The target is the protein component of bacterial ribonuclease P, the enzyme that trims the 5′ leader from precursor tRNA. The site combines a basic helical patch, strands bearing aliphatic and aromatic side chains, and an acidic C-terminal end.

Target sequence: MGKVTGRDRHASLLKRGLRIKKGPFEIIYLYEKTEIPCLAFAIPKKFGTAVQRNRIRRQCREAFRQVVRYDPKSIREGNYLIKIHSKPSEEFNLEIVLKEALNELFE

Starting nanobody: EVQLVESGGGLVQPGRSLTLSCAASGSVPLRPTAGWYRQAPGKQRELVAAIQRRRTEYADSVKGRFTISRDNAKNSIYLQMNSLRPEDTALYYCARSLGGPYDPDYWGQGTQVTVSS

Predicted complex (target, then binder):
Amino acid sequence: MGKVTGRDRHASLLKRGLRIKKGPFEIIYLYEKTEIPCLAFAIPKKFGTAVQRNRIRRQCREAFRQVVRYDPKSIREGNYLIKIHSKPSEEFNLEIVLKEALNELFE
Amino acid sequence: EVQLVESGGGLVQPGRSLTLSCAASGSVPLRPTAGWYRQAPGKQRELVAAIQRRRTEYADSVKGRFTISRDNAKNSIYLQMNSLRPEDTALYYCARSLGGPYDPDYWGQGTQVTVSS
Repeated sequence: MGKVTGRDRHASLLKRGLRIKKGPFEIIYLYEKTEIPCLAFAIPKKFGTAVQRNRIRRQCREAFRQVVRYDPKSIREGNYLIKIHSKPSEEFNLEIVLKEALNELFE
Repeated sequence: EVQLVESGGGLVQPGRSLTLSCAASGSVPLRPTAGWYRQAPGKQRELVAAIQRRRTEYADSVKGRFTISRDNAKNSIYLQMNSLRPEDTALYYCARSLGGPYDPDYWGQGTQVTVSS
């Protein structure tokens, strides 16, 4: 997994990206030839401490890796911004939600 | 380099049907967003229909009459236009977007659809 780098890439994602909302999450995708999928996160400080927000980032990265292993064709190169609009419950299965959202983006 | 070629336009009577086709060549995948847009004389270009893998979106004026579809094997999208009205008269473009449907990156040359008695 790569990281989305640069202010211009983040701005382009926000302006031009394809948006898929699933529960507390929104996934925003913009194609770029990156050879691997690249991730960025938008997790507002009001949803937790720095430790809690980093836990969410780690859970999202691991869920994304599991989806890639299970169905490599479901994830393509380019830039992904994962935004959180509301605090997810601890019982929320992030891997299933990401899989459903990514399935709407690609064949 | 992506090239998009529309076909299927023409002159038809109100109430009739047309199918537009758009073939893409090149490396940009159809899967993020592909769509049909139209521009009537004196008006701005508008989104008619867009398609991603499991989502479609239609302009309110065409819902229930137009259907966008995709054939990934032929790298093509289609627009089935039923119950055509004079106000559907426009130059129709296909386009591809690297992200959402409101700022496409690649455009075809357009195909004219004229609906009149």

All structures and outcomes here are computed, and none has been checked by experiment. Numbering runs sequentially along each chain, and mutations always refer to the binder.

At the start, the binder's CDR2 arginines lie around target Asn103 to Glu107. In CDR3, Asp103 and Asp105 form salt bridges with target Arg16, while Leu98 pairs backbones with target Tyr31. Each candidate is built on the baseline, the best design so far, and compared with it.

### Candidate 1

R31S/R53E is strongly disfavored by the calculation. No reliable pose emerges, so only the old contacts offer clues. Replacing CDR1 Arg31 removes a like charge near target Arg76, but CDR2 Arg53 hydrogen bonds to target Asn103 and the Phe106 backbone. Glutamate there may be repelled by the target's acidic end.

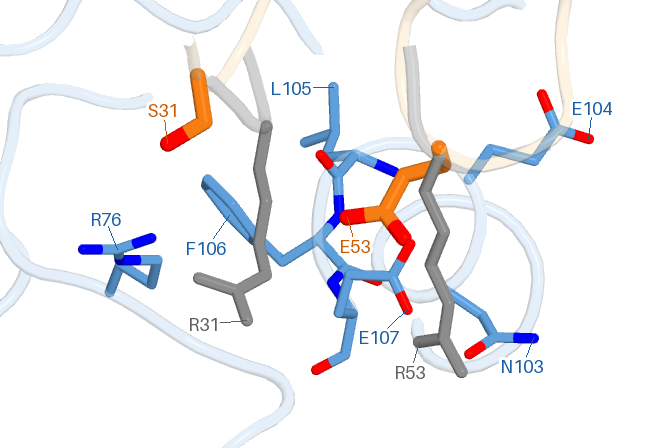
R31S/R53E laid onto the baseline pose near target Arg76 and Asn103 to Glu107, with old side chains gray, new ones orange and target residues blue. Each close-up shows one of several predicted models, with close polar atoms joined by dashes; a bond that most other predictions lack is treated as absent in the text.

### Candidate 2

The calculation heavily disfavors P29E/R31L/G100P, and cannot place it with confidence. Binder Pro29 has no stable contact to lose, whereas Gly100 in CDR3 shares a backbone hydrogen bond with target Arg16. Proline restricts the backbone and lacks an amide hydrogen, making it a plausible culprit, though the CDR1 mutations may contribute.

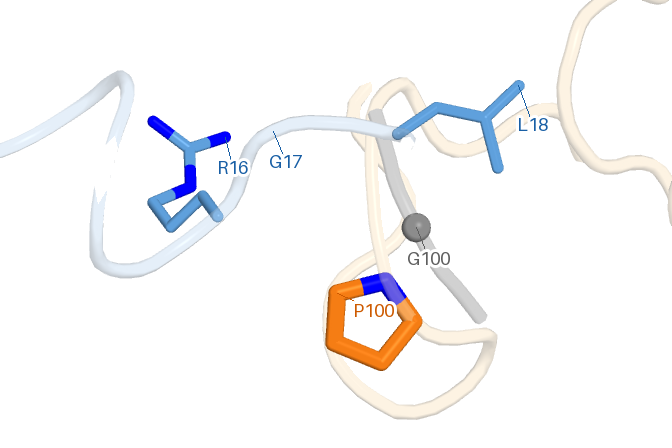
G100P beside target Arg16, Gly17 and Leu18.

### Candidate 3

R31Q/G100E is disfavored by a wide margin, with no dependable pose. Glutamate might seem a natural partner for target Arg16, but binder Gly100 meets that residue through the main chain, and a long side chain may not fit. The effect of losing binder Arg31 cannot be separated out.

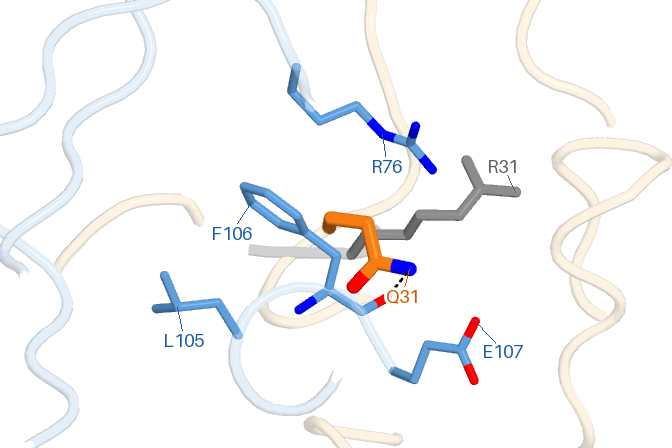
R31Q with target Arg76 and Leu105 to Glu107.

### Candidate 4

G100S is favored by the calculation and becomes the baseline. Serine keeps the backbone hydrogen bond to target Arg16. Elsewhere, binder Pro29 now rests against target Tyr31, and binder Arg54 gains a backbone hydrogen bond with target Glu104. A small residue less flexible than glycine may steady CDR3 without crowding it.

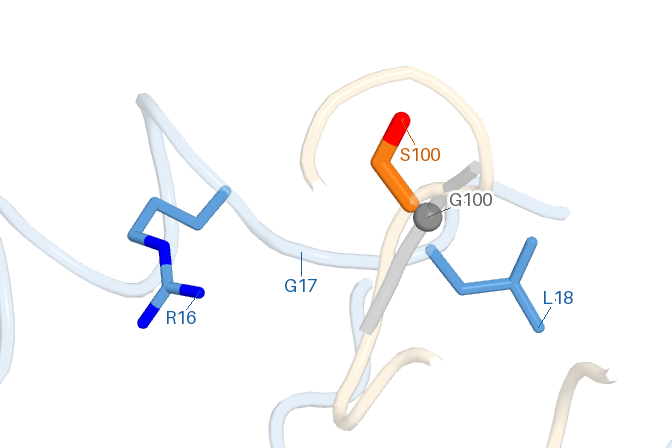
G100S next to target Arg16, Gly17 and Leu18.

### Candidate 5

With L30P/R53A, the design is disfavored. The new CDR1 proline reaches target Arg76. Binder Ala53 still lies against target Phe106 and Glu107 but gives up arginine's hydrogen bonds. Binder Pro32 also leaves target Tyr29, and binder Arg54 shifts from target Asn103 toward Glu107, losing its backbone bond to Glu104. These losses seem to outweigh the gains.

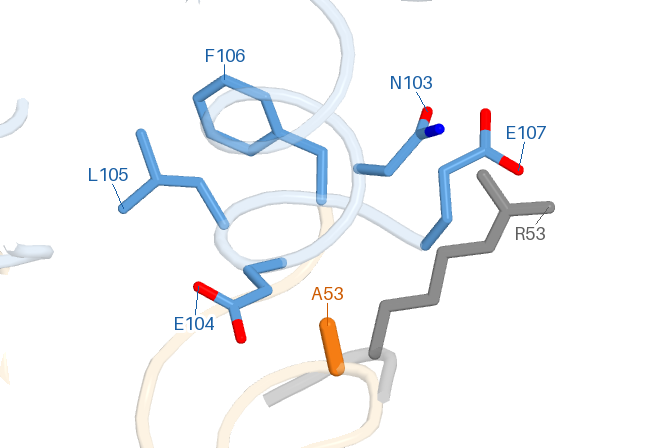
R53A against target Asn103 to Glu107.

### Candidate 6

The calculation disfavors R53G/D105E. Glycine only grazes the target's C-terminal residues, where arginine packs and hydrogen bonds. In CDR3, glutamate keeps the charge yet loses the salt bridge to target Arg16, and binder Asp103 loses its backbone bond to that arginine. Side-chain length may matter here as well as charge.

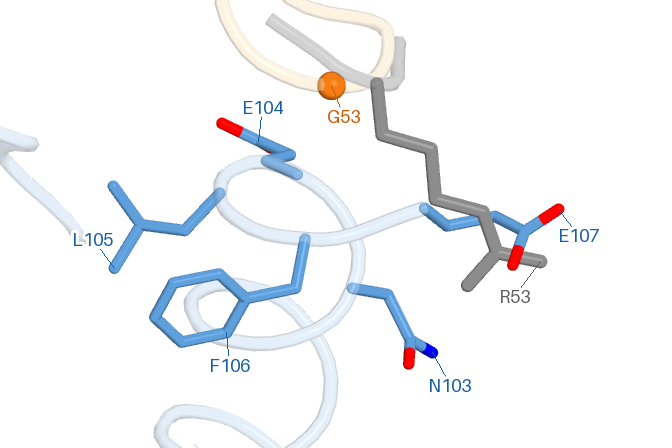
R53G alongside target Asn103 to Glu107.

### Candidate 7

S100Q alone is strongly disfavored. Binder Ser100 bonds to the backbone of target Arg16, whereas the glutamine variant has no trustworthy pose. Both side chains are neutral and polar, so size is the likeliest explanation.

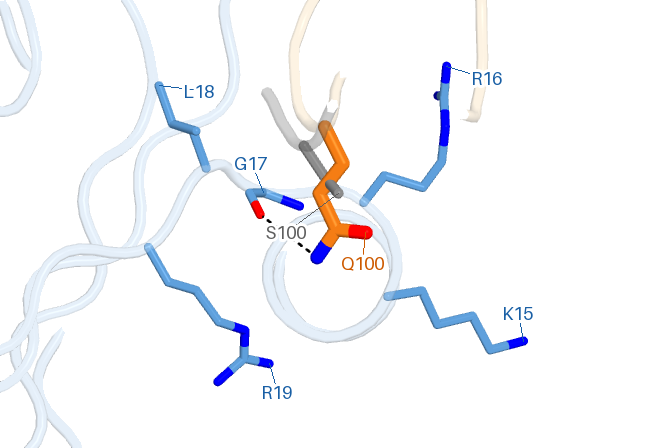
S100Q near target Lys15 to Arg19.

### Candidate 8

T33Y/Q52W comes out heavily disfavored, and its placement is uncertain. In the baseline, CDR1 Thr33 brushes target Leu18, and CDR2 Gln52 sits against target Leu18 and Leu105. Aromatic rings suit leucines chemically, but these two may need more room than the interface offers.

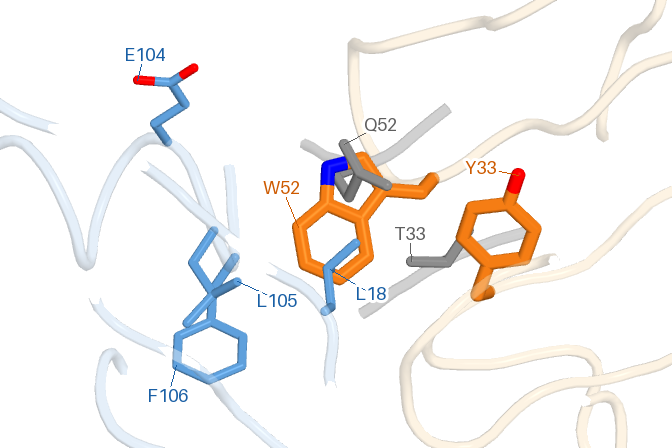
T33Y/Q52W with target Leu18 and Glu104 to Phe106.

### Candidate 9

R53Y/D105S is disfavored by the calculation. Tyrosine leans on target Leu105 and Phe106 without replacing arginine's hydrogen bonds, and serine hardly reaches target Arg16, so that salt bridge disappears. The contacts gained in candidate 4 go too. New ones, from binder Pro32 to target Tyr31 and binder Arg54 to target Glu107, apparently do not compensate.

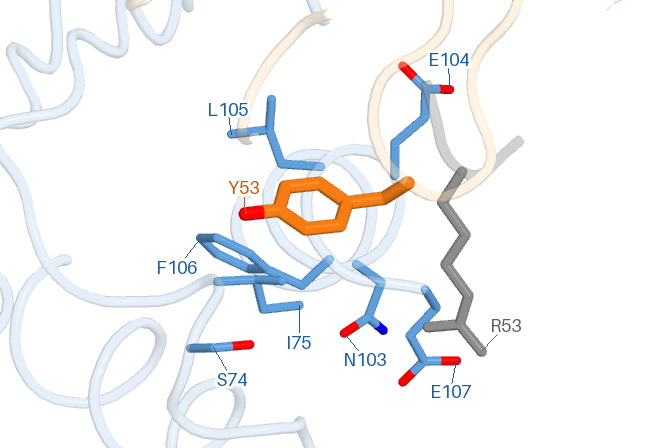
R53Y among target Ser74, Ile75 and Asn103 to Glu107.

### Candidate 10

The calculation strongly disfavors L30F/P32T/P101V and finds no convincing pose. Binder Leu30 and Pro101 have little or no target contact in the baseline, while Pro32 nestles against target Leu18 and Tyr29. Trading that rigid, nonpolar ring for threonine could be costly, although any of the three mutations might reshape a loop.

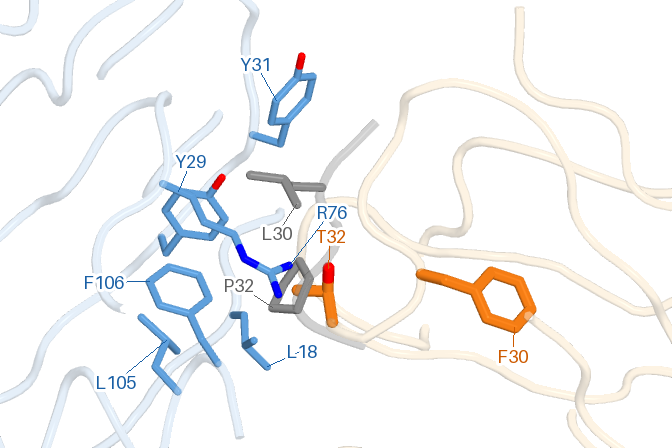
L30F/P32T with target residues including Leu18, Tyr29 and Tyr31.

### Candidate 11

For P32L/R53A/S100G, the result is a disfavored design. Binder Leu32 contacts target Tyr31 instead of Leu18 and Tyr29. Binder Ala53 keeps its packing without arginine's hydrogen bonds, and Gly100 retains the bond to target Arg16. CDR2 gains bonds to the backbone of target Leu105 and Glu107, but the contacts that arrived with binder Ser100 vanish, so the reversion may share the blame.

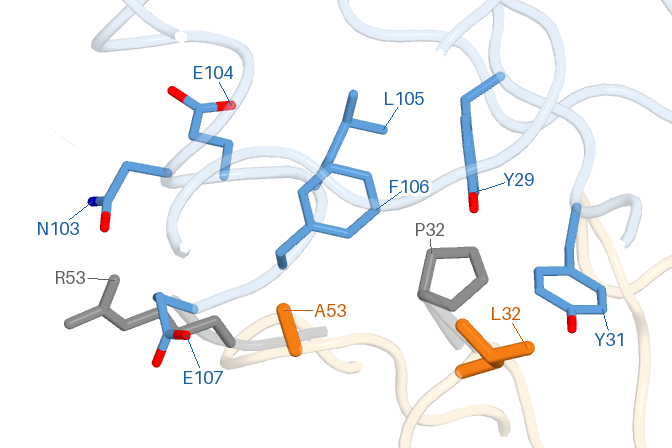
P32L/R53A near target Tyr29, Tyr31 and Asn103 to Glu107.

### Candidate 12

L98R/S100W is sharply disfavored, leaving no reliable complex to inspect. Binder Leu98 normally lies against target Tyr31 and bonds to its backbone, so arginine brings charge to a nonpolar side-chain contact. Tryptophan probably also overfills binder position 100, where even glutamine fares badly.

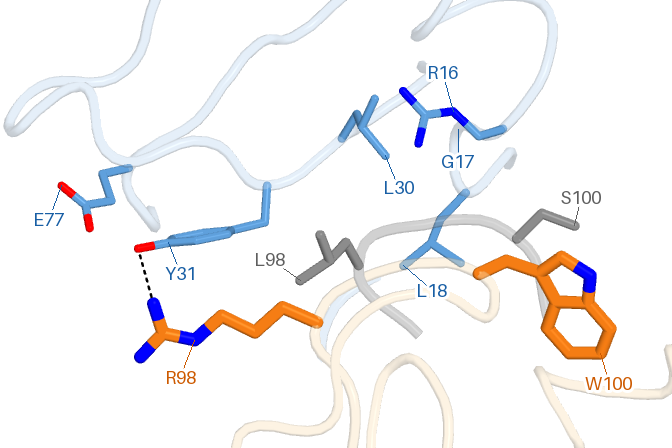
L98R/S100W with target Arg16 to Leu18, Leu30, Tyr31 and Glu77.

### Candidate 13

The calculation disfavors L30F/T33I/G99K by a large margin, and the pose is unresolved. The two CDR1 positions have little target contact beforehand. Binder Gly99, however, skims target Arg16 to Leu18, Tyr29 and Leu30, which suggests a space too narrow for lysine, though this mutation is not tested alone.

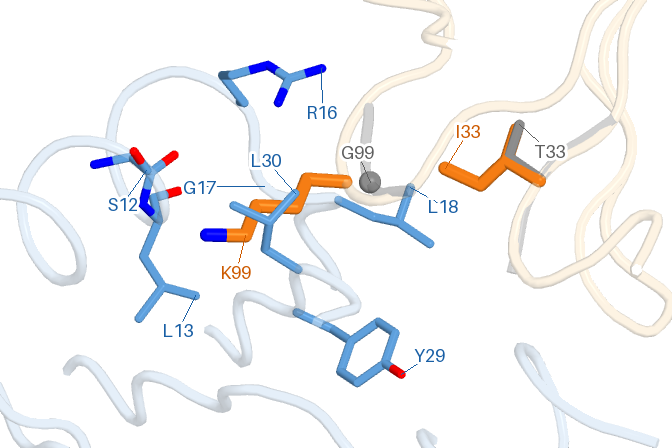
T33I/G99K laid onto the baseline pose, near target residues including Arg16 to Leu18, Tyr29 and Leu30.

### Candidate 14

R53A/D103Y is favored, and both mutations join G100S in the baseline. Binder Ala53 stays against target Phe106 and Glu107 and forms a backbone hydrogen bond with target Glu104. In CDR3, Tyr103 gives up aspartate's salt bridge and backbone bond but lies across target Lys15 and Arg16, whose long, cationic side chains suit an aromatic ring.

Since R53A also appears in two disfavored candidates, tyrosine is a tempting explanation, but neither mutation is isolated.

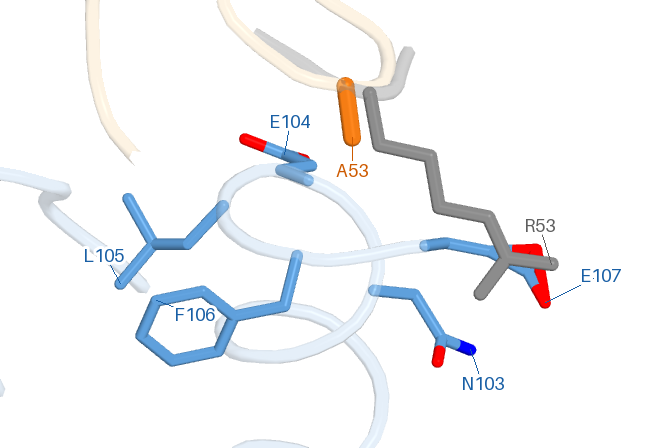
R53A beside target Asn103 to Glu107.

### Candidate 15

The calculation favors P29S/L30P/R31F, so this CDR1 set is carried forward. Binder Pro30 gains packing against target Tyr31. Neither Ser29 nor Phe31 of the binder holds a steady contact, although the outgoing Arg31 touches target Phe106 and bonds to its backbone in the previous baseline.

Binder Pro32 now reaches target Phe106 and binder Ala53 adds a backbone bond to target Leu105, while binder Arg54 loses a salt bridge to target Glu107. The benefit may come from the shape of the whole loop.

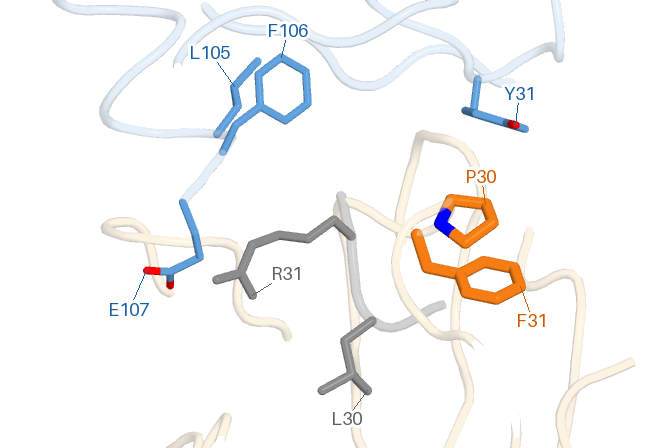
L30P/R31F with target Tyr31 and Leu105 to Glu107.

### Candidate 16

P101N is disfavored by the calculation. Binder Pro101 only brushes target Leu18, and asparagine makes no lasting contact. Farther away, binder Ala53 loses its backbone bonds to target Glu104 and Leu105, and binder Pro32 leaves target Phe106, although binder Gln52 and Arg54 gain hydrogen bonds. Proline may hold CDR3 in a shape that helps seat the other loops.

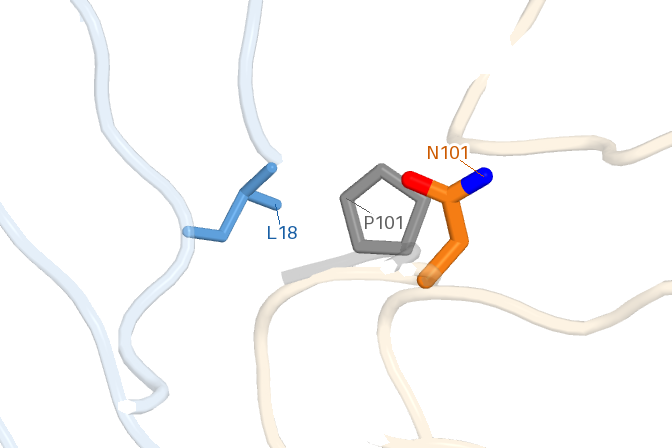
P101N beside target Leu18.

### The resulting design

Candidate 15 is the best overall, carrying P29S/L30P/R31F/R53A/G100S/D103Y. It is strongly favored over the start, and its interface is predicted with confidence.

Final sequence: EVQLVESGGGLVQPGRSLTLSCAASGSVSPFPTAGWYRQAPGKQRELVAAIQARRTEYADSVKGRFTISRDNAKNSIYLQMNSLRPEDTALYYCARSLGSPYYPDYWGQGTQVTVSS

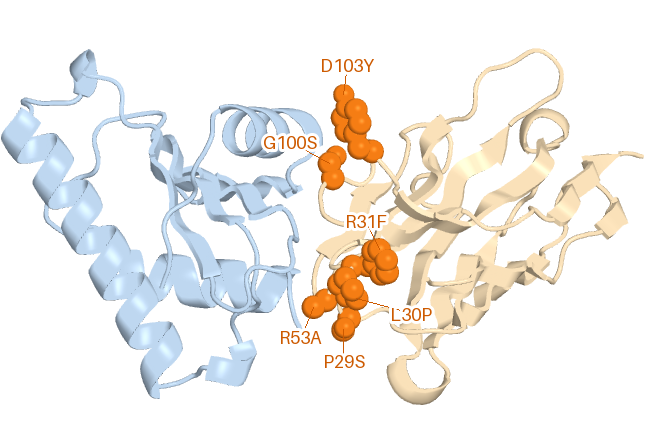
The final complex, with the target pale blue, the binder pale orange and side chains that differ from the start as orange spheres.

The predictions favor a binder that combines backbone hydrogen bonds with compact packing. Over the target's Leu18, Tyr29 and Tyr31, that means nonpolar binder residues: Pro30, Pro32 and Leu98. At the target's basic helix, it means a small serine at binder position 100, with aromatic Tyr103 and the short acid Asp105 engaging target Arg16.

Along the target's C-terminal end, the preferred binder has Gln52, a small Ala53 that pairs backbones, and the long side chains of Arg54 and Arg55, while framework Asn72 hydrogen bonds to target Glu107.

The clearest things to avoid in the binder are a long side chain at 100 and asparagine in place of Pro101. Combined mutations also argue, less directly, against bulk at 33, 52 or 99, an acid at 53, charge at 98, and replacing Pro32 or Asp105.